Biochemist: The target is a DUF6173 family protein from Clostridiaceae, or possibly one domain of it: MELNYLNASGKSAVTGNPPLKEILNAIQAFEQNLEEHQEIALKLGGFGQSLTMFAEEIQCINDNMILFKGVSPHGEACTLIQHISQVNFILAAVPKSRDAETARRIKFMI

The starting binder is an antibody Fv: VH: EVQLVESGGGLVQPGGSLRLSCATSGYTFNIYLMHWVRQAPGKGLEWVASIDPSSGSTNYNQRFKGRFTISLDKSKRTAYLQMNSLRAEDTAVYYCASSGVDVLDYWGQGTLVTVSS VL: DIQMTQSPSSLSASVGDRVTITCRASQSLSGDFSGDLHWYQQKPGKAPKVLISYVSRLVSGVPSRFSGSGSGTDFTLTISSLQPEDFATYYCQHYDDGVFTFGQGTKVEIK

How does it sit on the target?

Structural biologist: It has no reliably predicted placement. All structures and binding effects we discuss are computed, and none is an experimental finding. H: and L: mark the binder's heavy and light chains, each numbered sequentially, while target residues have no prefix.

Biochemist: Judge the first variant, L:S30→R/L:D32→L/L:V59→L. Does binding drop?

Structural biologist: Yes, it is predicted to drop. CDR-L1 becomes more positive, and CDR-L2 gets a larger hydrophobic side chain. Neither design has a dependable pose, so contacts cannot explain the loss.

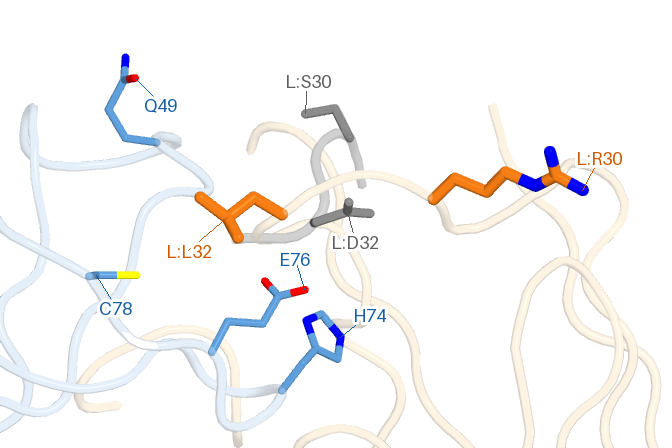
L:D32→L and L:S30→R, with old side chains gray, new ones orange, and target Q49, H74, E76 and C78 blue. These views use one predicted model apiece and draw its polar contacts as dashes; a bond that most other predictions lack is treated as absent in the text.

Biochemist: True or false: H:D102→P binds about as well as the starting design?

Structural biologist: False; predicted binding is worse. Proline removes a charge and restricts the CDR-H3 backbone, but with the pose still uncertain, I cannot say which matters.

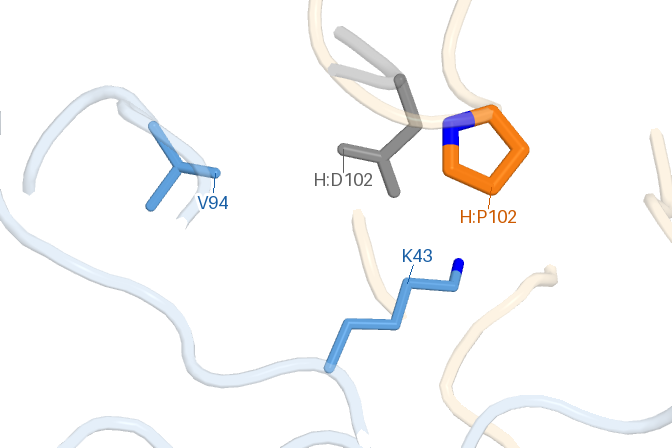
H:D102→P, with target K43 and V94.

Biochemist: How would binding shift with H:I31→F?

Structural biologist: It would probably strengthen. A credible pose now emerges, with this CDR-H1 phenylalanine against F30 and N33 of a target helix and the adjoining L34. The broad ring plausibly covers that partly hydrophobic patch better than isoleucine. This becomes the running best.

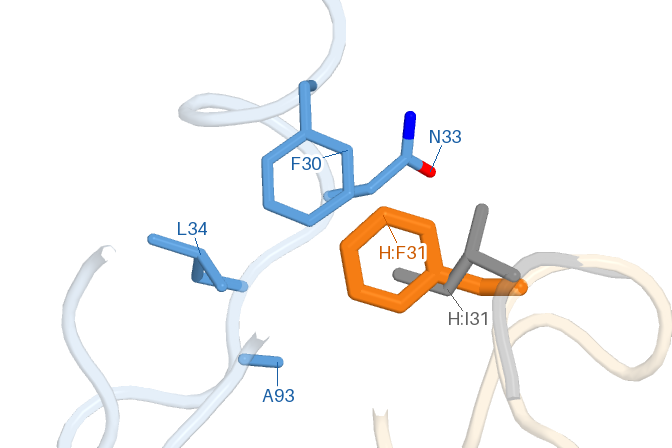
H:I31→F, with target F30, N33, L34 and A93.

Biochemist: Does binding drop if we add L:V59→P?

Structural biologist: Yes, sharply, in the prediction. The CDR-L2 valine rests against target P95, and the variant has no clear pose. Proline may distort the loop that presents this contact.

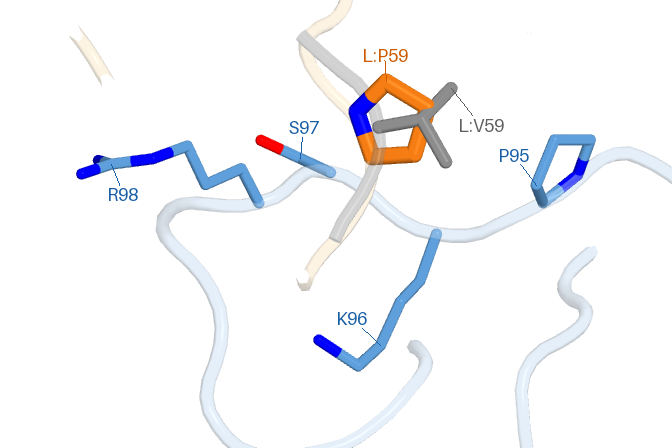
L:V59→P overlaid on the earlier pose, with target P95, K96, S97 and R98.

Biochemist: Suppose I claim H:G26→N and the running best bind about equally.

Structural biologist: False; the variant is predicted to bind far worse and cannot be placed reliably. This CDR-H1 glycine only grazes target E35, so contacts explain little. Perhaps the loop needs its small size or backbone freedom.

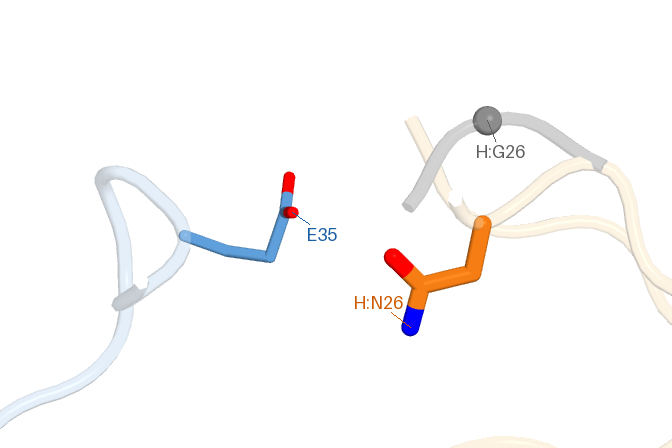
H:G26→N overlaid on the earlier pose, with target E35.

Biochemist: What would L:S60→E do to binding?

Structural biologist: It would probably not shift. In CDR-L2, serine's hydrogen bond to target K96 becomes a salt bridge, and elsewhere H:F31 picks up A93. However, H:T28 loses its hydrogen bond to N33, and L:R57 its packing against K96. These changes may cancel, and the mutation is not kept.

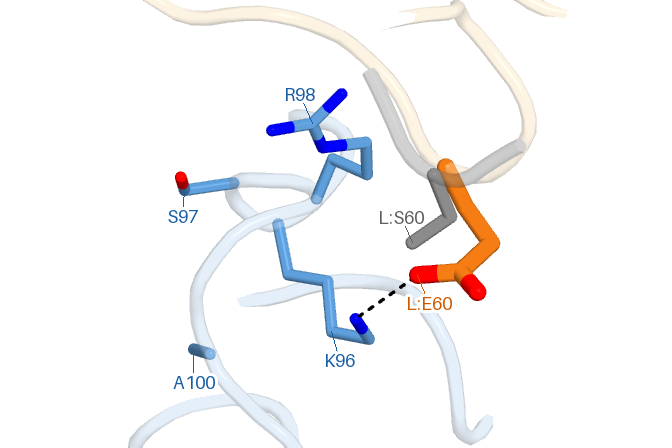
L:S60→E, with target K96, S97, R98 and A100.

Biochemist: Judge H:Y32→Q/H:D102→L/L:F33→S. Does binding fall?

Structural biologist: Yes, predicted binding falls steeply, and no dependable pose remains. Beforehand, H:Y32 packs against and hydrogen-bonds to target Q38, and H:D102 forms a salt bridge with K43. L:F33 lies against L51, S72 and C78, its backbone bonded to that of T52. The variant gives up aromatic surface and a complementary charge together, so no single mutation can be blamed.

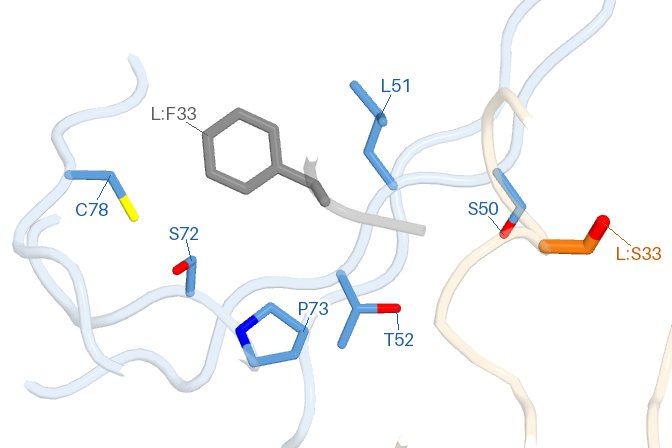
L:F33→S overlaid on the earlier pose, with target L51, T52, S72 and C78.

Biochemist: True or false: H:G100→D/L:F33→R/L:V59→T roughly matches the running best?

Structural biologist: False; modelled binding is far worse, with no settled pose. H:G100 in CDR-H3 just brushes target A93, L:F33 lies on the L51 patch, and L:V59 meets P95. Charged or polar groups may be costly to bury against these largely nonpolar surfaces, though this round cannot separate their effects.

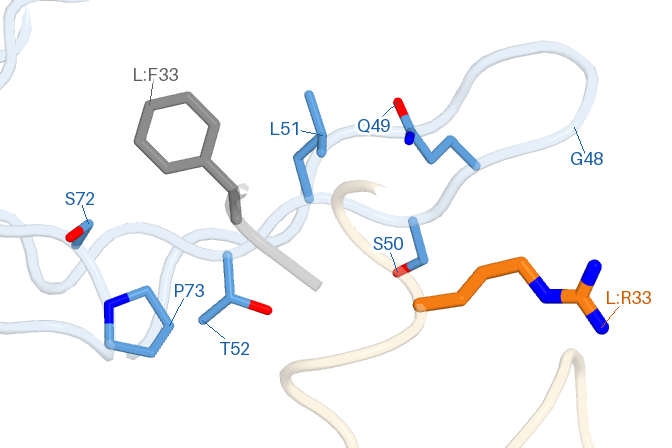
L:F33→R overlaid on the earlier pose, with target Q49, S50, L51, T52 and S72.

Biochemist: How would binding respond to L:R57→H?

Structural biologist: It would likely weaken greatly, and the pose becomes uncertain. This CDR-L2 arginine forms a salt bridge with target E39, hydrogen-bonds to the P95 backbone, and lies against F54, K96 and S97. Histidine is shorter and mostly neutral, so it probably cannot do all that, even if it eases repulsion from nearby R104.

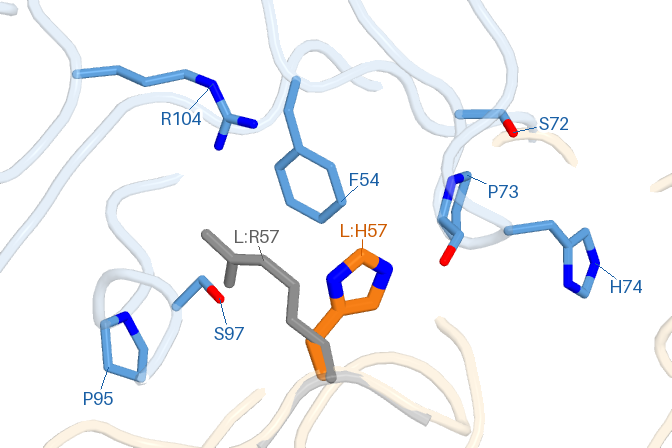
L:R57→H overlaid on the earlier pose, with target F54, P95, S97 and R104.

Biochemist: Take H:G26→D. Does binding drop?

Structural biologist: Yes, heavily, according to the prediction, and again no convincing pose survives. Aspartate might repel target E35, which the glycine skims. But neutral asparagine also fares badly, so losing glycine is the likelier common cause.

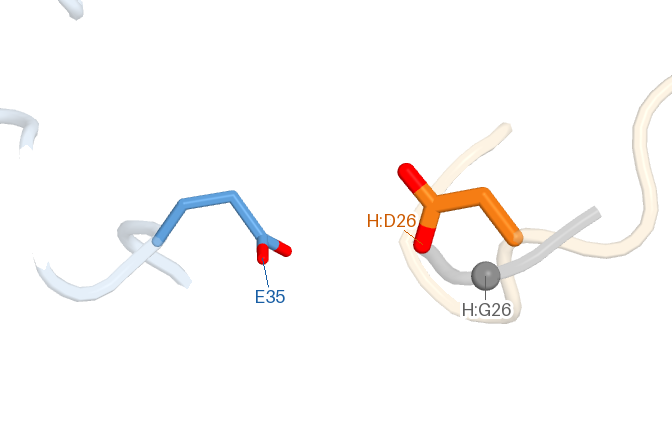
H:G26→D overlaid on the earlier pose, with target E35.

Biochemist: Claim: L:Y54→H/L:R57→L/L:S60→I binds about as well as the running best.

Structural biologist: False; it is predicted to bind far worse, without a reliable pose. In CDR-L2, L:Y54 had covered target T52, F54 and V94, L:R57 had paired with E39, and L:S60 had hydrogen-bonded to K96. Losing the arginine could be enough, given its earlier replacement, but that is not isolated here.

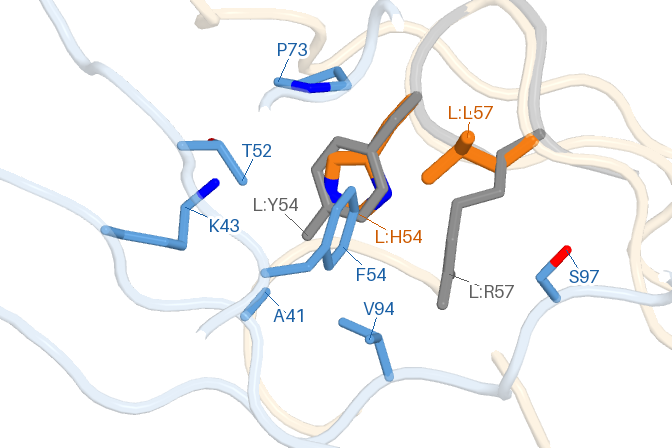
L:R57→L and L:Y54→H overlaid on the earlier pose, with target T52, F54, V94 and S97.

Biochemist: How would binding shift if the binder took on H:D105→E?

Structural biologist: It would probably strengthen. Either acid at this CDR-H3 position hydrogen-bonds to target H37 and Q38 and sits against H37 and P95. Packing is actually lost between H:Y106 and H37, and between L:R57 and K96, so the contacts do not explain the gain. Glutamate's extra reach may allow better geometry. It joins H:F31 in the running best.

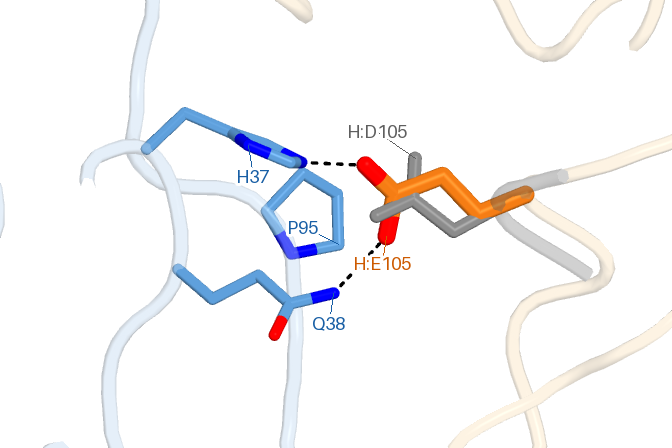
H:D105→E, with target H37, Q38 and P95.

Biochemist: Judge H:E105→D/L:S28→Y/L:D36→N. Does binding decline?

Structural biologist: Yes, it is expected to. The restored aspartate keeps its hydrogen bonds but stops packing against target H37. In CDR-L1, L:Y28 lacks serine's backbone hydrogen bond to Q49, and L:N36 still bonds to S50 and T52 but reduces the K43 salt bridge to a hydrogen bond. L:S34 also releases the S50 backbone. New contacts from H:Y106 to H37 and L:Y54 to K43 apparently do not compensate. The reversal probably contributes, while the other mutations' share is unclear.

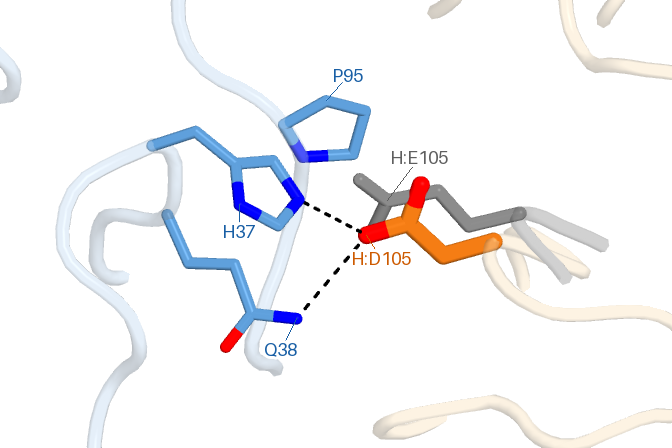
H:E105→D, with target H37, Q38 and P95.

Biochemist: True or false: H:E105→Y and the running best bind about equally?

Structural biologist: False; computed binding is worse. Tyrosine still touches target P95 but loses the H37 packing and the hydrogen bonds to H37 and Q38. That polar pair seems better served by a flexible carboxylate than a bulky ring.

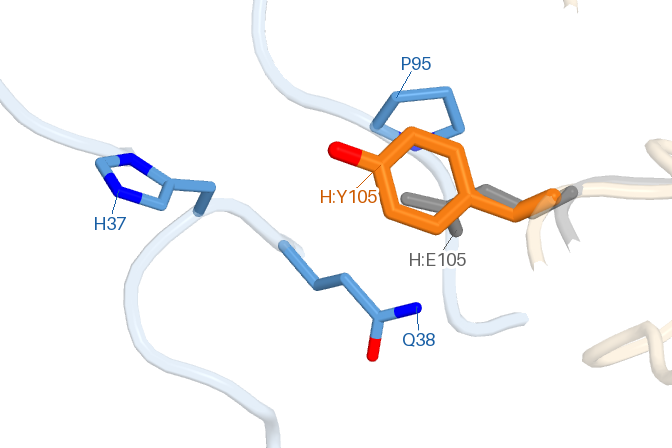
H:E105→Y, with target H37, Q38 and P95.

Biochemist: How would binding change with L:G31→L/L:F33→L/L:S60→M?

Structural biologist: It would probably strengthen, though the mutated residues' contacts do not show why. L:L31 grazes target Q49 where glycine grazed H74. L:L33 gives up phenylalanine's packing and backbone bond, keeping no steady contact, and L:M60 only brushes K96 and R98, without serine's hydrogen bond. Elsewhere, H:D102 gains packing against K43, and framework L:S64 gains a hydrogen bond to R98, so the interface may settle differently. All three mutations are carried forward, with none individually credited.

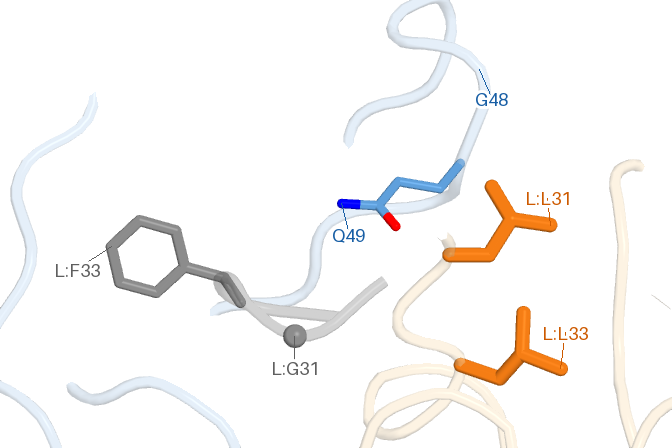
L:F33→L and L:G31→L, with the old binder overlaid on the new pose, beside target G48 and Q49.

Biochemist: Does binding drop with L:Y54→T?

Structural biologist: No, it holds steady in the prediction. Threonine keeps contact with target F54 and exchanges T52 and V94 for P73, while L:Y95 loses its packing against K43. The large ring seems dispensable, but the running best retains tyrosine.

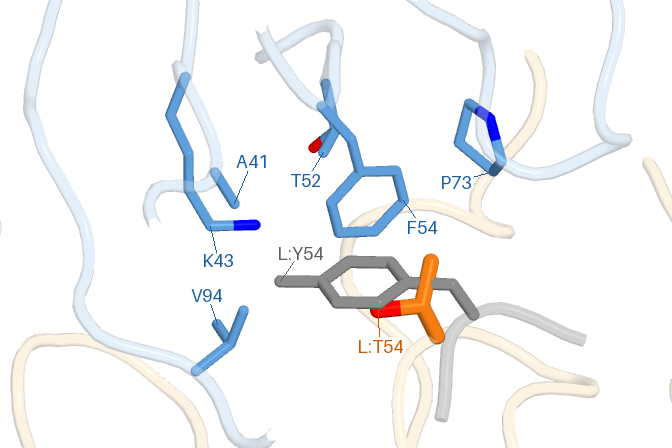
L:Y54→T, with target K43, T52, F54, P73 and V94.

Biochemist: Which design comes out best overall?

Structural biologist: The one carrying H:I31→F/H:D105→E/L:G31→L/L:F33→L/L:S60→M. It is predicted to bind far better than the start, with moderate confidence in its interface.

Its sequence is: VH: EVQLVESGGGLVQPGGSLRLSCATSGYTFNFYLMHWVRQAPGKGLEWVASIDPSSGSTNYNQRFKGRFTISLDKSKRTAYLQMNSLRAEDTAVYYCASSGVDVLEYWGQGTLVTVSS VL: DIQMTQSPSSLSASVGDRVTITCRASQSLSLDLSGDLHWYQQKPGKAPKVLISYVSRLVMGVPSRFSGSGSGTDFTLTISSLQPEDFATYYCQHYDDGVFTFGQGTKVEIK

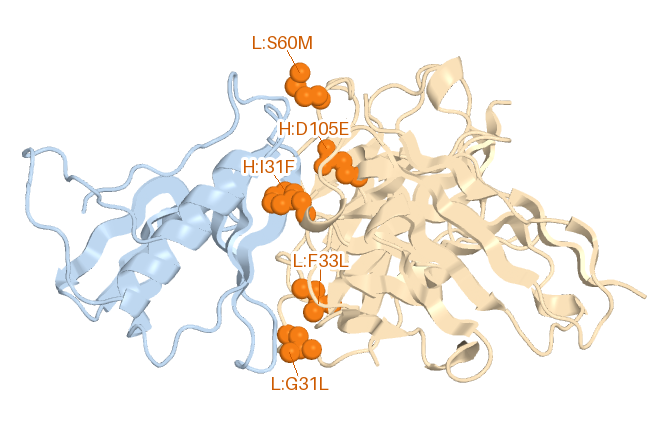
The final complex, with the target pale blue, the binder pale orange, and side chains that differ from the start as orange spheres.

Biochemist: So what does this target want from a binder?

Structural biologist: The predictions favor phenylalanine at H:31 against the target's F30 and L34 patch, glutamate at H:105 for H37 and Q38, and a long, positive arginine at L:57 for E39 and the P95 backbone. Single mutations support each, as they do keeping glycine at H:26 and valine at L:59.

The modelled interface also uses the acids H:D102 and L:D36 around target K43, the tyrosines H:Y32 and H:Y106 at Q38, and hydrogen bonds from L:L58, L:V62 and L:S64 to R98, though their individual worth is less certain. L:54 and L:60 tolerate some change, and L:33 need not be aromatic, at least alongside its accompanying mutations.

The predictions argue against proline at H:102 or L:59, asparagine or aspartate at H:26, histidine at L:57, and tyrosine at H:105.